The target is a type II toxin-antitoxin system PemK/MazF family toxin from Sphingomonadales.

Target sequence: MTVFEPGAIVHAPFPHVERAVIVRRPALILATFDTQDTGIGPLAWALMITNAARPAWRGDVLIPDAESIGLLIPSKVRTAKVTTIATGDAIRIGRLDGRVWTEVRSIVLDALDIC

Starting antibody Fv, numbered sequentially along each chain: VH: DVQLQESGPSLVKPSQTLSLTCSVTGDLITNVAWSWIRKFPGNRLEYMGFVDNPRNTFYNPSLKSRISITRDTSKNQYYLDLNSVTTEDTATYYCANYQLVYWGQGTLVTVSA VL: DIVLTQSPATLSVTPGNSVSLSCRASQSIENDLHWYQQKSHESPRLLIKYVSFRNSGIPSRFSGSGSGTDFTLSINSVETEDFGMYFCQQDFSLNYTFGGGTKLEIK

Co-folded model of the target and the binder:
Amino acid sequence: MTVFEPGAIVHAPFPHVERAVIVRRPALILATFDTQDTGIGPLAWALMITNAARPAWRGDVLIPDAESIGLLIPSKVRTAKVTTIATGDAIRIGRLDGRVWTEVRSIVLDALDIC
Amino acid sequence: DVQLQESGPSLVKPSQTLSLTCSVTGDLITNVAWSWIRKFPGNRLEYMGFVDNPRNTFYNPSLKSRISITRDTSKNQYYLDLNSVTTEDTATYYCANYQLVYWGQGTLVTVSA
Amino acid sequence: DIVLTQSPATLSVTPGNSVSLSCRASQSIENDLHWYQQKSHESPRLLIKYVSFRNSGIPSRFSGSGSGTDFTLSINSVETEDFGMYFCQQDFSLNYTFGGGTKLEIK
């Protein structure tokens, strides 16, 4: 059973938006859920991580020095793109820390109206 | 900042198991998945697979029944076992990280009677 | 399997001239295309990641372009240390594949 803490950065499978294929992309772990008794492996809520150069969305958070934490290109967290992943298929590549993680978490909590 | 080094025999007889070790040193984040790649005579590269942990591995379908990739996190080592080798398995074998950014120096393994 | 076809197989160039190396994928791999250099008796060296992003320490004379199925590695003003093999590699699928390589040689 693969366990990821909140703030972990993983490379995980996602359905392609236009093709009937699975692609692997970086994502930020928000929470992991125990799925005992379901026959389904552990699940996580995650936010997509994307190229920093893509047009800005409200709630995008730039990741400073992305290469130092395992991302191969300049990157940002797209807090509006939440998804569920199976953690058994995910591979850790890094960890978001400190101020950036706090900023992402704050945006998510605001979106959920939890203060 | 990451260094990988392959070790193991340079000569293996047909039908035997080819076994290699990759030792990882340097400034590396733990729990990173590890890959094996080989280069045949004639410069053809083949991805063999990766291991993250016992529950999360990938093997090239062409090798699936013969290959095993495992790791020992206490030693920062990971291992390639390729069963039932033939002369067609003669190649230079490389270990690398999952994203193929850091590579070992490679070790030539010759399969010959 | 996603097949990557590199051309030409061999490219002869005088130092100081510029060259372009081609990689074509059998199906769209979007931007999941990387370029490696391998000199004799050395391991592969990552040059360009995700089509156009130079890896740390790679000289600016190396650049990449393309998307989908057609990709190009460009080397401006080739230097003598640039001679060797060049491979493209895709990680669009977990079964990573490599191109057959282009040999860059003097002359």

All structures and binding outcomes here are computational predictions, and none has been measured.

## Variant 1

The substitutions are heavy-chain Y98->W + light-chain S28->V. Y98, in CDR-H3, hydrogen-bonds to target H11 and R24 and rests against H11 and I91, while the S28 backbone bonds to target R19.

The way I see it, the pair is a large predicted loss for binding. No reliable complex emerges. Tryptophan is bulkier and lacks tyrosine's hydroxyl, so it may fit poorly, though either substitution could be responsible.

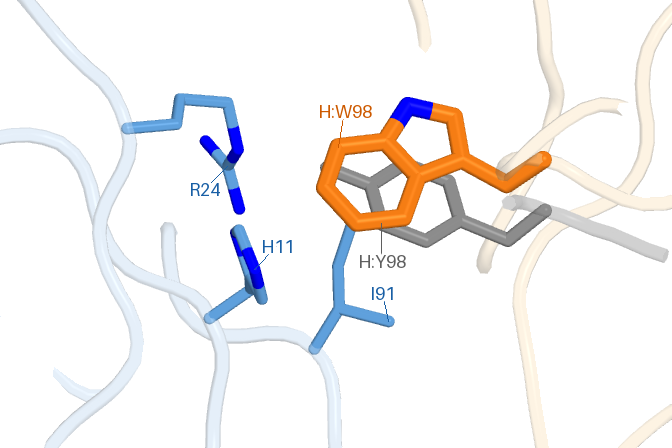
Heavy-chain Y98->W beside target H11, R24 and I91, with the old side chain gray, the new one orange and target residues blue. Only one of the repeated predictions is pictured each time, with dashes for its possible hydrogen bonds; only those that persist from model to model count as bonds in the text.

## Variant 2

Next come heavy-chain D52->L + R55->S + N56->Q + Y98->W. In CDR-H2, D52 touches target I91, R55 touches target M1, and N56 bonds to the target's A90 backbone.

Under these substitutions, predicted affinity goes down sharply. The binding geometry is again uncertain. Y98->W is the common suspect, but the CDR-H2 changes could also contribute.

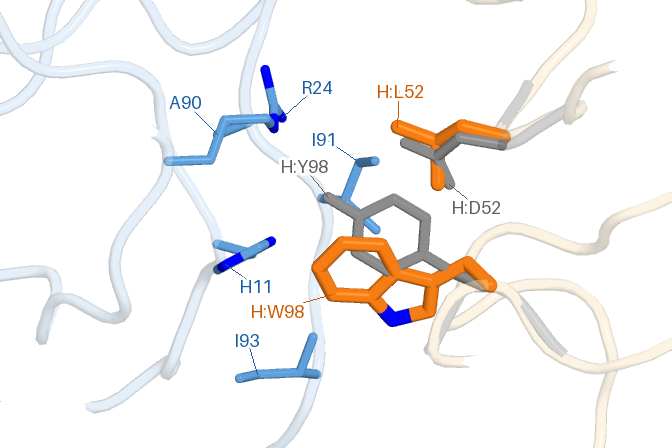
Heavy-chain Y98->W + D52->L overlaid on the incumbent's pose, near target H11, R24, A90, I91 and I93.

## Variant 3

This variant combines heavy-chain R55->V + N56->H + Y98->L with light-chain F92->I. Besides revisiting the heavy-chain contacts above, it replaces a CDR-L3 ring lying against target R19, V21 and V23.

All told, it is predicted to bind much more weakly. With no trustworthy pose, the cause is unclear, though aliphatic side chains may be poor replacements for these flat rings.

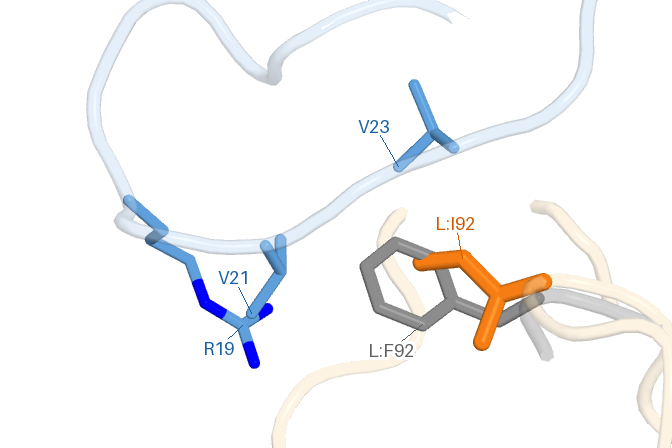
Light-chain F92->I overlaid on the incumbent's pose, near target R19, V21 and V23.

## Variant 4

Here the pair is heavy-chain N53->S + light-chain E30->L. N53 hydrogen-bonds to target T2. E30, in CDR-L1, bonds to target H16 and forms a salt bridge with R25.

Introduced into the binder, the pair improves predicted affinity and becomes the incumbent. S53 only grazes target T2, L30 settles against target R19, and light-chain F92 leaves target V23. Heavy-chain V32 and Q99 now reach target I93, and D52 bonds to the target's R92 backbone. A closer fit along that strand may outweigh the lost polar contacts.

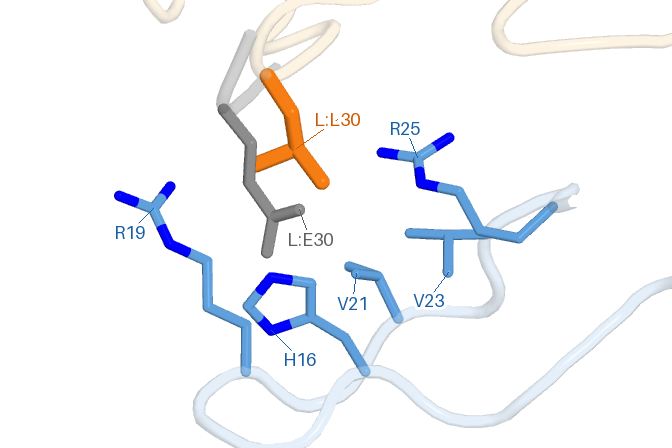
Light-chain E30->L among target H16, R19, V21, V23 and R25.

## Variant 5

The substitutions are heavy-chain L28->S + V32->Q + D52->N, plus light-chain N95->L. V32 touches target I93, and D52 contacts target I91 and the R92 backbone. L28 and N95 make no lasting contact.

Against the incumbent, the prediction is stronger binding, so the whole set carries forward. Q32 stays against target I93, while N52 bonds to the backbone of both target A90 and R92. Unlike aspartate, asparagine can donate as well as accept hydrogen bonds, which plausibly suits a strand edge. Heavy-chain N31 gains bonds to target G94 and R95, although Q99 loses one to G70.

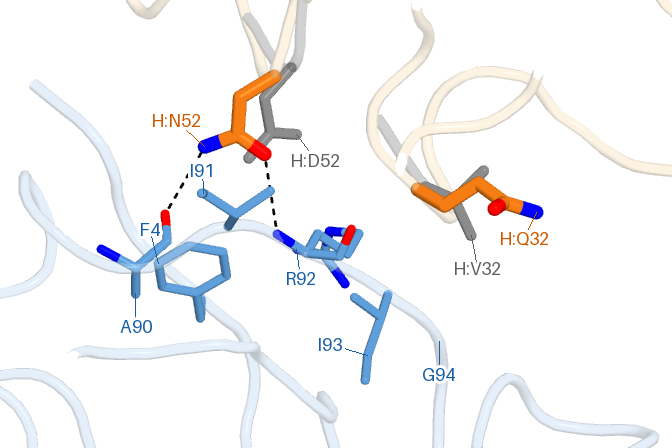
Heavy-chain D52->N + V32->Q near target F4 and A90 through G94.

## Variant 6

This set is heavy-chain T30->P + A33->V + Q99->M, plus light-chain S56->T. T30 and A33, in CDR-H1, bond to target R92 through their backbones. Q99 touches target L72 and I93, and S56 skims target E67.

If these substitutions are made, binding is expected to be far poorer. P30 and T56 make no stable contact, V33 touches target I91, and M99 lies against target H11 and L72. Heavy-chain N31 and Q32 also lose their contacts. Proline's rigidity or valine's branching may pull CDR-H1 off the target strand.

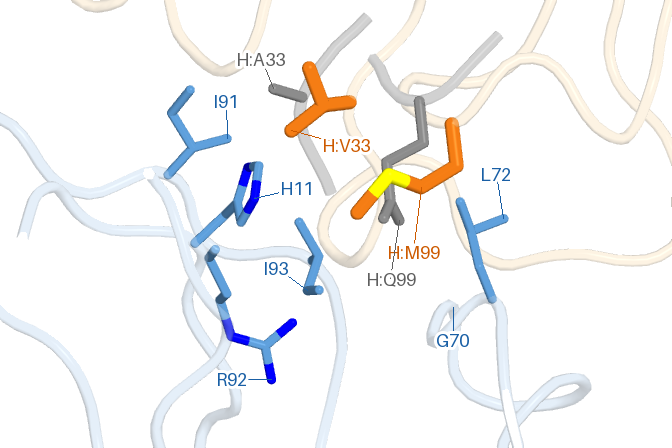
Heavy-chain Q99->M + A33->V near target H11, G70, L72, I91, R92 and I93.

## Variant 7

The pair is heavy-chain A33->E + light-chain S28->E. A33 pairs backbone to backbone with target R92, while S28 just brushes target R19.

As I read the prediction, this is a loss for binding. E28 gains a salt bridge with target R19, but E33 trades its backbone bond for contact with target I91. Heavy-chain N52 also loses its bond to target R92. As with valine, a larger residue at 33 may hinder strand pairing.

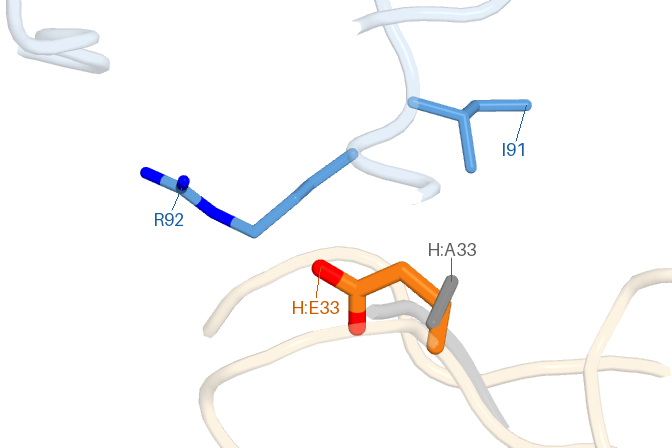
Heavy-chain A33->E beside target I91 and R92.

## Variant 8

Here heavy-chain N56->Y + V101->W join light-chain L30->S + F53->A. N56 now bonds to target T2, and V101 grazes target L72. L30 touches target R19, and F53, in CDR-L2, covers target I73 and P74.

Under this set, predicted affinity drops steeply, and no dependable pose is found. Added heavy-chain bulk could crowd the interface, or the trimmed light chain could lose hydrophobic contact.

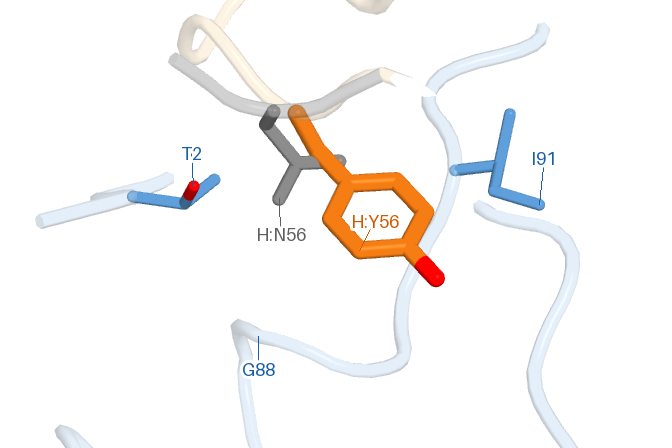
Heavy-chain N56->Y overlaid on the incumbent's pose, near target T2, G88 and I91.

## Variant 9

This variant carries heavy-chain N31->H + Y98->S and light-chain L30->F + F92->P. N31 bonds to target G94 and R95. Y98 bonds to target H11 and nestles against H11, I91 and I93. L30 touches target R19, while F92 skims target V21 and I22.

All told, it binds more weakly in the model. Of the heavy-chain replacements, H31 keeps only target R95, and S98 keeps target I91 and I93 but loses H11. F30 and P92 make only glancing contacts. Serine is probably too small to span the surface tyrosine covers, although its effect is not isolated.

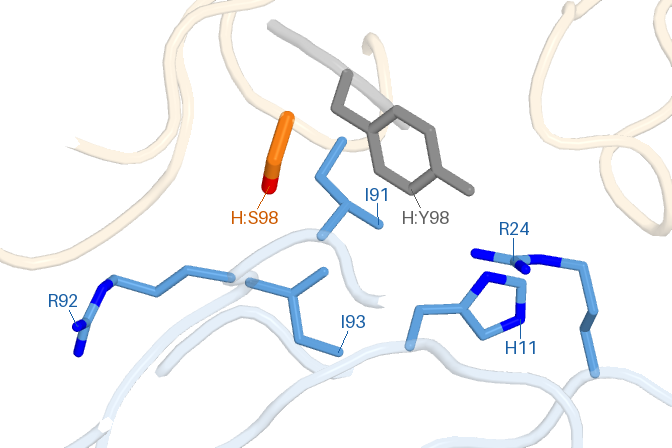
Heavy-chain Y98->S near target H11, R24, I91, R92 and I93.

## Variant 10

The substitutions are heavy-chain V101->P + light-chain L30->E, the latter restoring the starting residue. V101 grazes target L72, and L30 lies against target R19.

Introduced together, they severely compromise predicted affinity. E30 recovers its bond to target H16 and salt bridge with R25, P101 still grazes target L72, and heavy-chain N31 loses target R95. These contacts do not explain so large a drop. Proline may strain CDR-H3, or glutamate may cost more to desolvate than it repays.

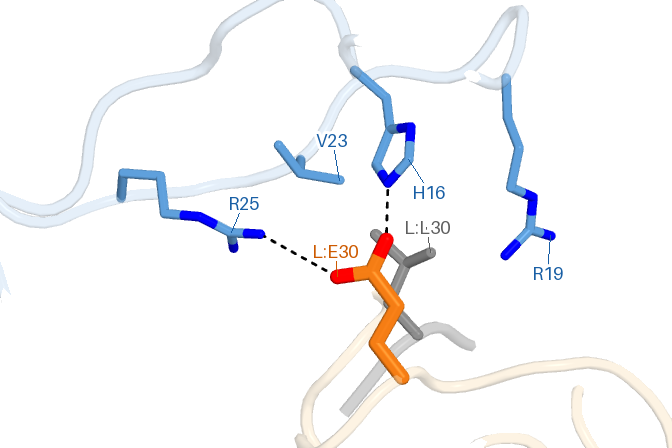
Light-chain L30->E among target H16, R19, V23 and R25.

## Variant 11

This set is heavy-chain F50->M with light-chain D32->S + K49->R + F92->V. F50 touches target I91, D32 forms a salt bridge with target R25, and F92 skims target V21 and I22. Framework K49 pairs with target E67, rests on L72 and bonds to its backbone.

Versus the incumbent, predicted binding is much weaker. M50 and R49 preserve the old contacts and V92 remains peripheral, but S32 loses the salt bridge, a plausible cause. Heavy-chain N31 also loses its bonds.

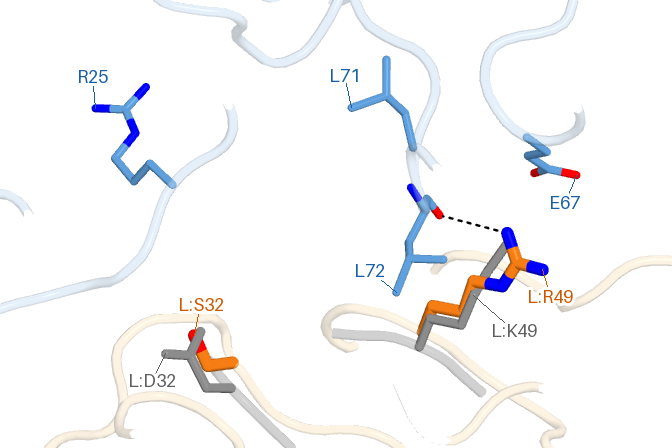
Light-chain K49->R + D32->S near target R25, E67, L71 and L72.

## Variant 12

Heavy-chain N52->S + N56->H come with light-chain D32->S + L94->T. N52 bonds to the backbone of target A90 and R92, and N56 to target T2. D32 pairs with target R25, and L94 touches target R24.

With these made, binding is predicted to be poorer. S52 loses its hydrogen bonds, H56 shifts to target I91, and S32 and T94 lose steady contact. Heavy-chain T30 and N31 lose backbone bonds too. The shorter side chains probably cannot reach their partners.

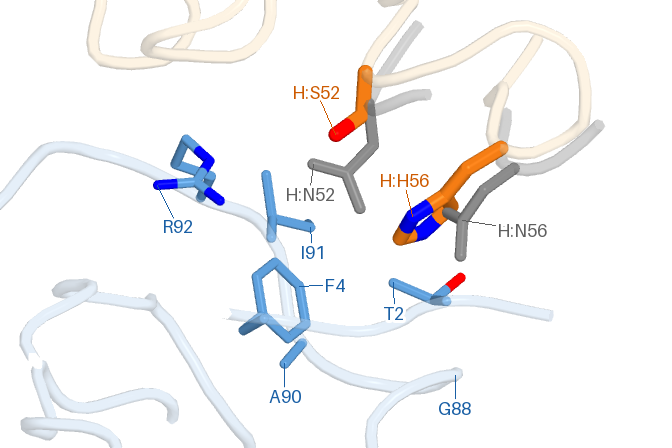
Heavy-chain N56->H + N52->S near target T2, F4, G88, A90, I91 and R92.

## Variant 13

The pair is heavy-chain N31->A + light-chain S28->Q. N31 bonds to the target's G94 backbone and to R95, while S28 brushes target R19.

To my eye, this is a predicted non-event for binding, and the incumbent stays. Q28 likewise brushes target R19, and A31 only skims target R92 through G94. The bonds made by N31 thus seem dispensable, so their loss is a weak explanation for earlier declines.

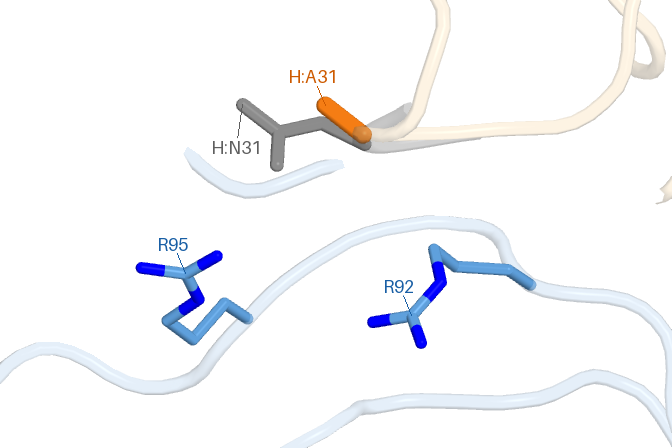
Heavy-chain N31->A near target R92 and R95.

## Variant 14

The substitutions are heavy-chain R55->E and light-chain F53->Y + D91->S. F53 covers target I73 and P74, whereas R55 and D91 have no lasting target contact.

Under this set, predicted affinity goes up, making it the incumbent. Y53 keeps the ring's contacts and adds a hydrogen bond to target N51. E55 grazes target M1, S91 stays out of contact, and heavy-chain Q99 regains the target's G70 backbone. Tyrosine's hydroxyl is an appealing explanation, though the charge changes may also matter.

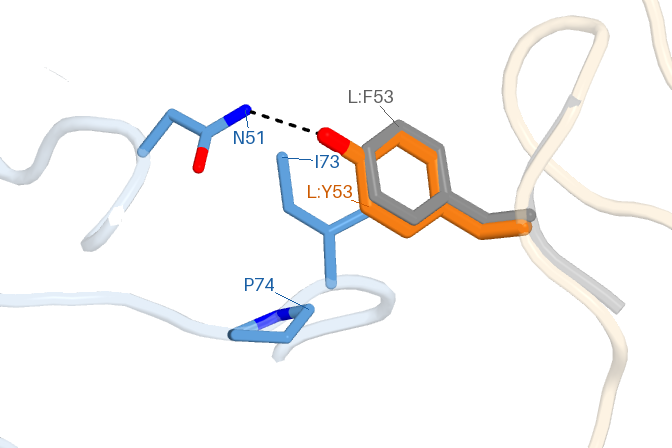
Light-chain F53->Y beside target N51, I73 and P74.

## Variant 15

Here heavy-chain N31->L + S53->Y accompany light-chain K49->R + L94->V. N31 bonds to target G94 and R95, and S53 grazes target T2. K49 engages target E67 and L72, and L94 touches target R24.

All told, this variant is predicted to bind more weakly. R49 and V94 retain their partners, L31 leans on target R92, and the new tyrosine skims target T2 through F4. Heavy-chain T30, Q32 and A33 lose their contacts with target R92 and I93, suggesting that nearby bulk displaces CDR-H1.

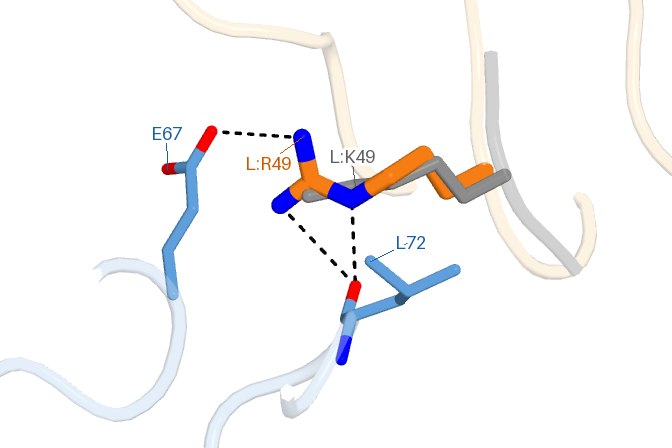
Light-chain K49->R beside target E67 and L72.

## What the predictions favor

The best design is variant 14, predicted to bind far better than the start. It carries heavy-chain L28->S + V32->Q + D52->N + N53->S + R55->E and light-chain E30->L + F53->Y + D91->S + N95->L.

Final sequence: VH: DVQLQESGPSLVKPSQTLSLTCSVTGDSITNQAWSWIRKFPGNRLEYMGFVNSPENTFYNPSLKSRISITRDTSKNQYYLDLNSVTTEDTATYYCANYQLVYWGQGTLVTVSA VL: DIVLTQSPATLSVTPGNSVSLSCRASQSILNDLHWYQQKSHESPRLLIKYVSYRNSGIPSRFSGSGSGTDFTLSINSVETEDFGMYFCQQSFSLLYTFGGGTKLEIK

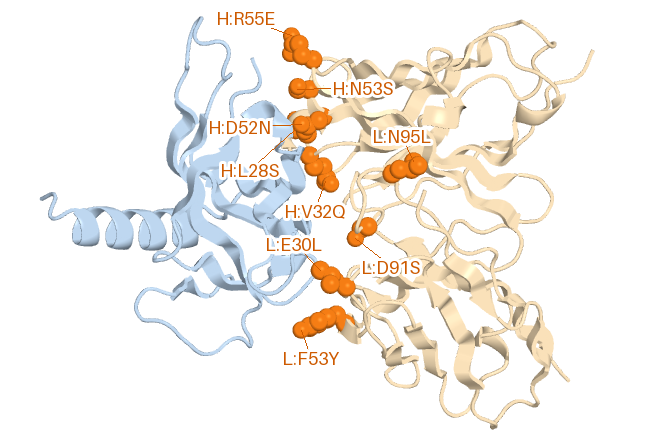
The final complex, with the target pale blue, the binder pale orange and side chains that differ from the start as orange spheres.

Substitutions always came in groups, so single-position preferences are inferences. The predictions favor a heavy chain fitted closely to the target's A90 to I93 stretch. That means backbone bonds from T30 and a small A33, a hydrogen-bonding amide at 52, aromatic F50 and Y98 against target I91, and Q32 and Q99 against target I93.

On the light chain, they favor acidic D32 opposite target R25 and basic K49 opposite target E67. Y50 and Y53 cover the target's L72 to P74 loop, with Y53 also bonding to target N51. Leucines at 30 and 94 lie against target R19 and R24.

The modelled results argue against replacing heavy-chain Y98, enlarging heavy-chain A33, removing the light-chain D32 charge or adding prolines to these loops. Salt bridges from light-chain 28 or 30 appear only in variants or designs that rank below the best, and seem less valuable than a close fit along the target strand.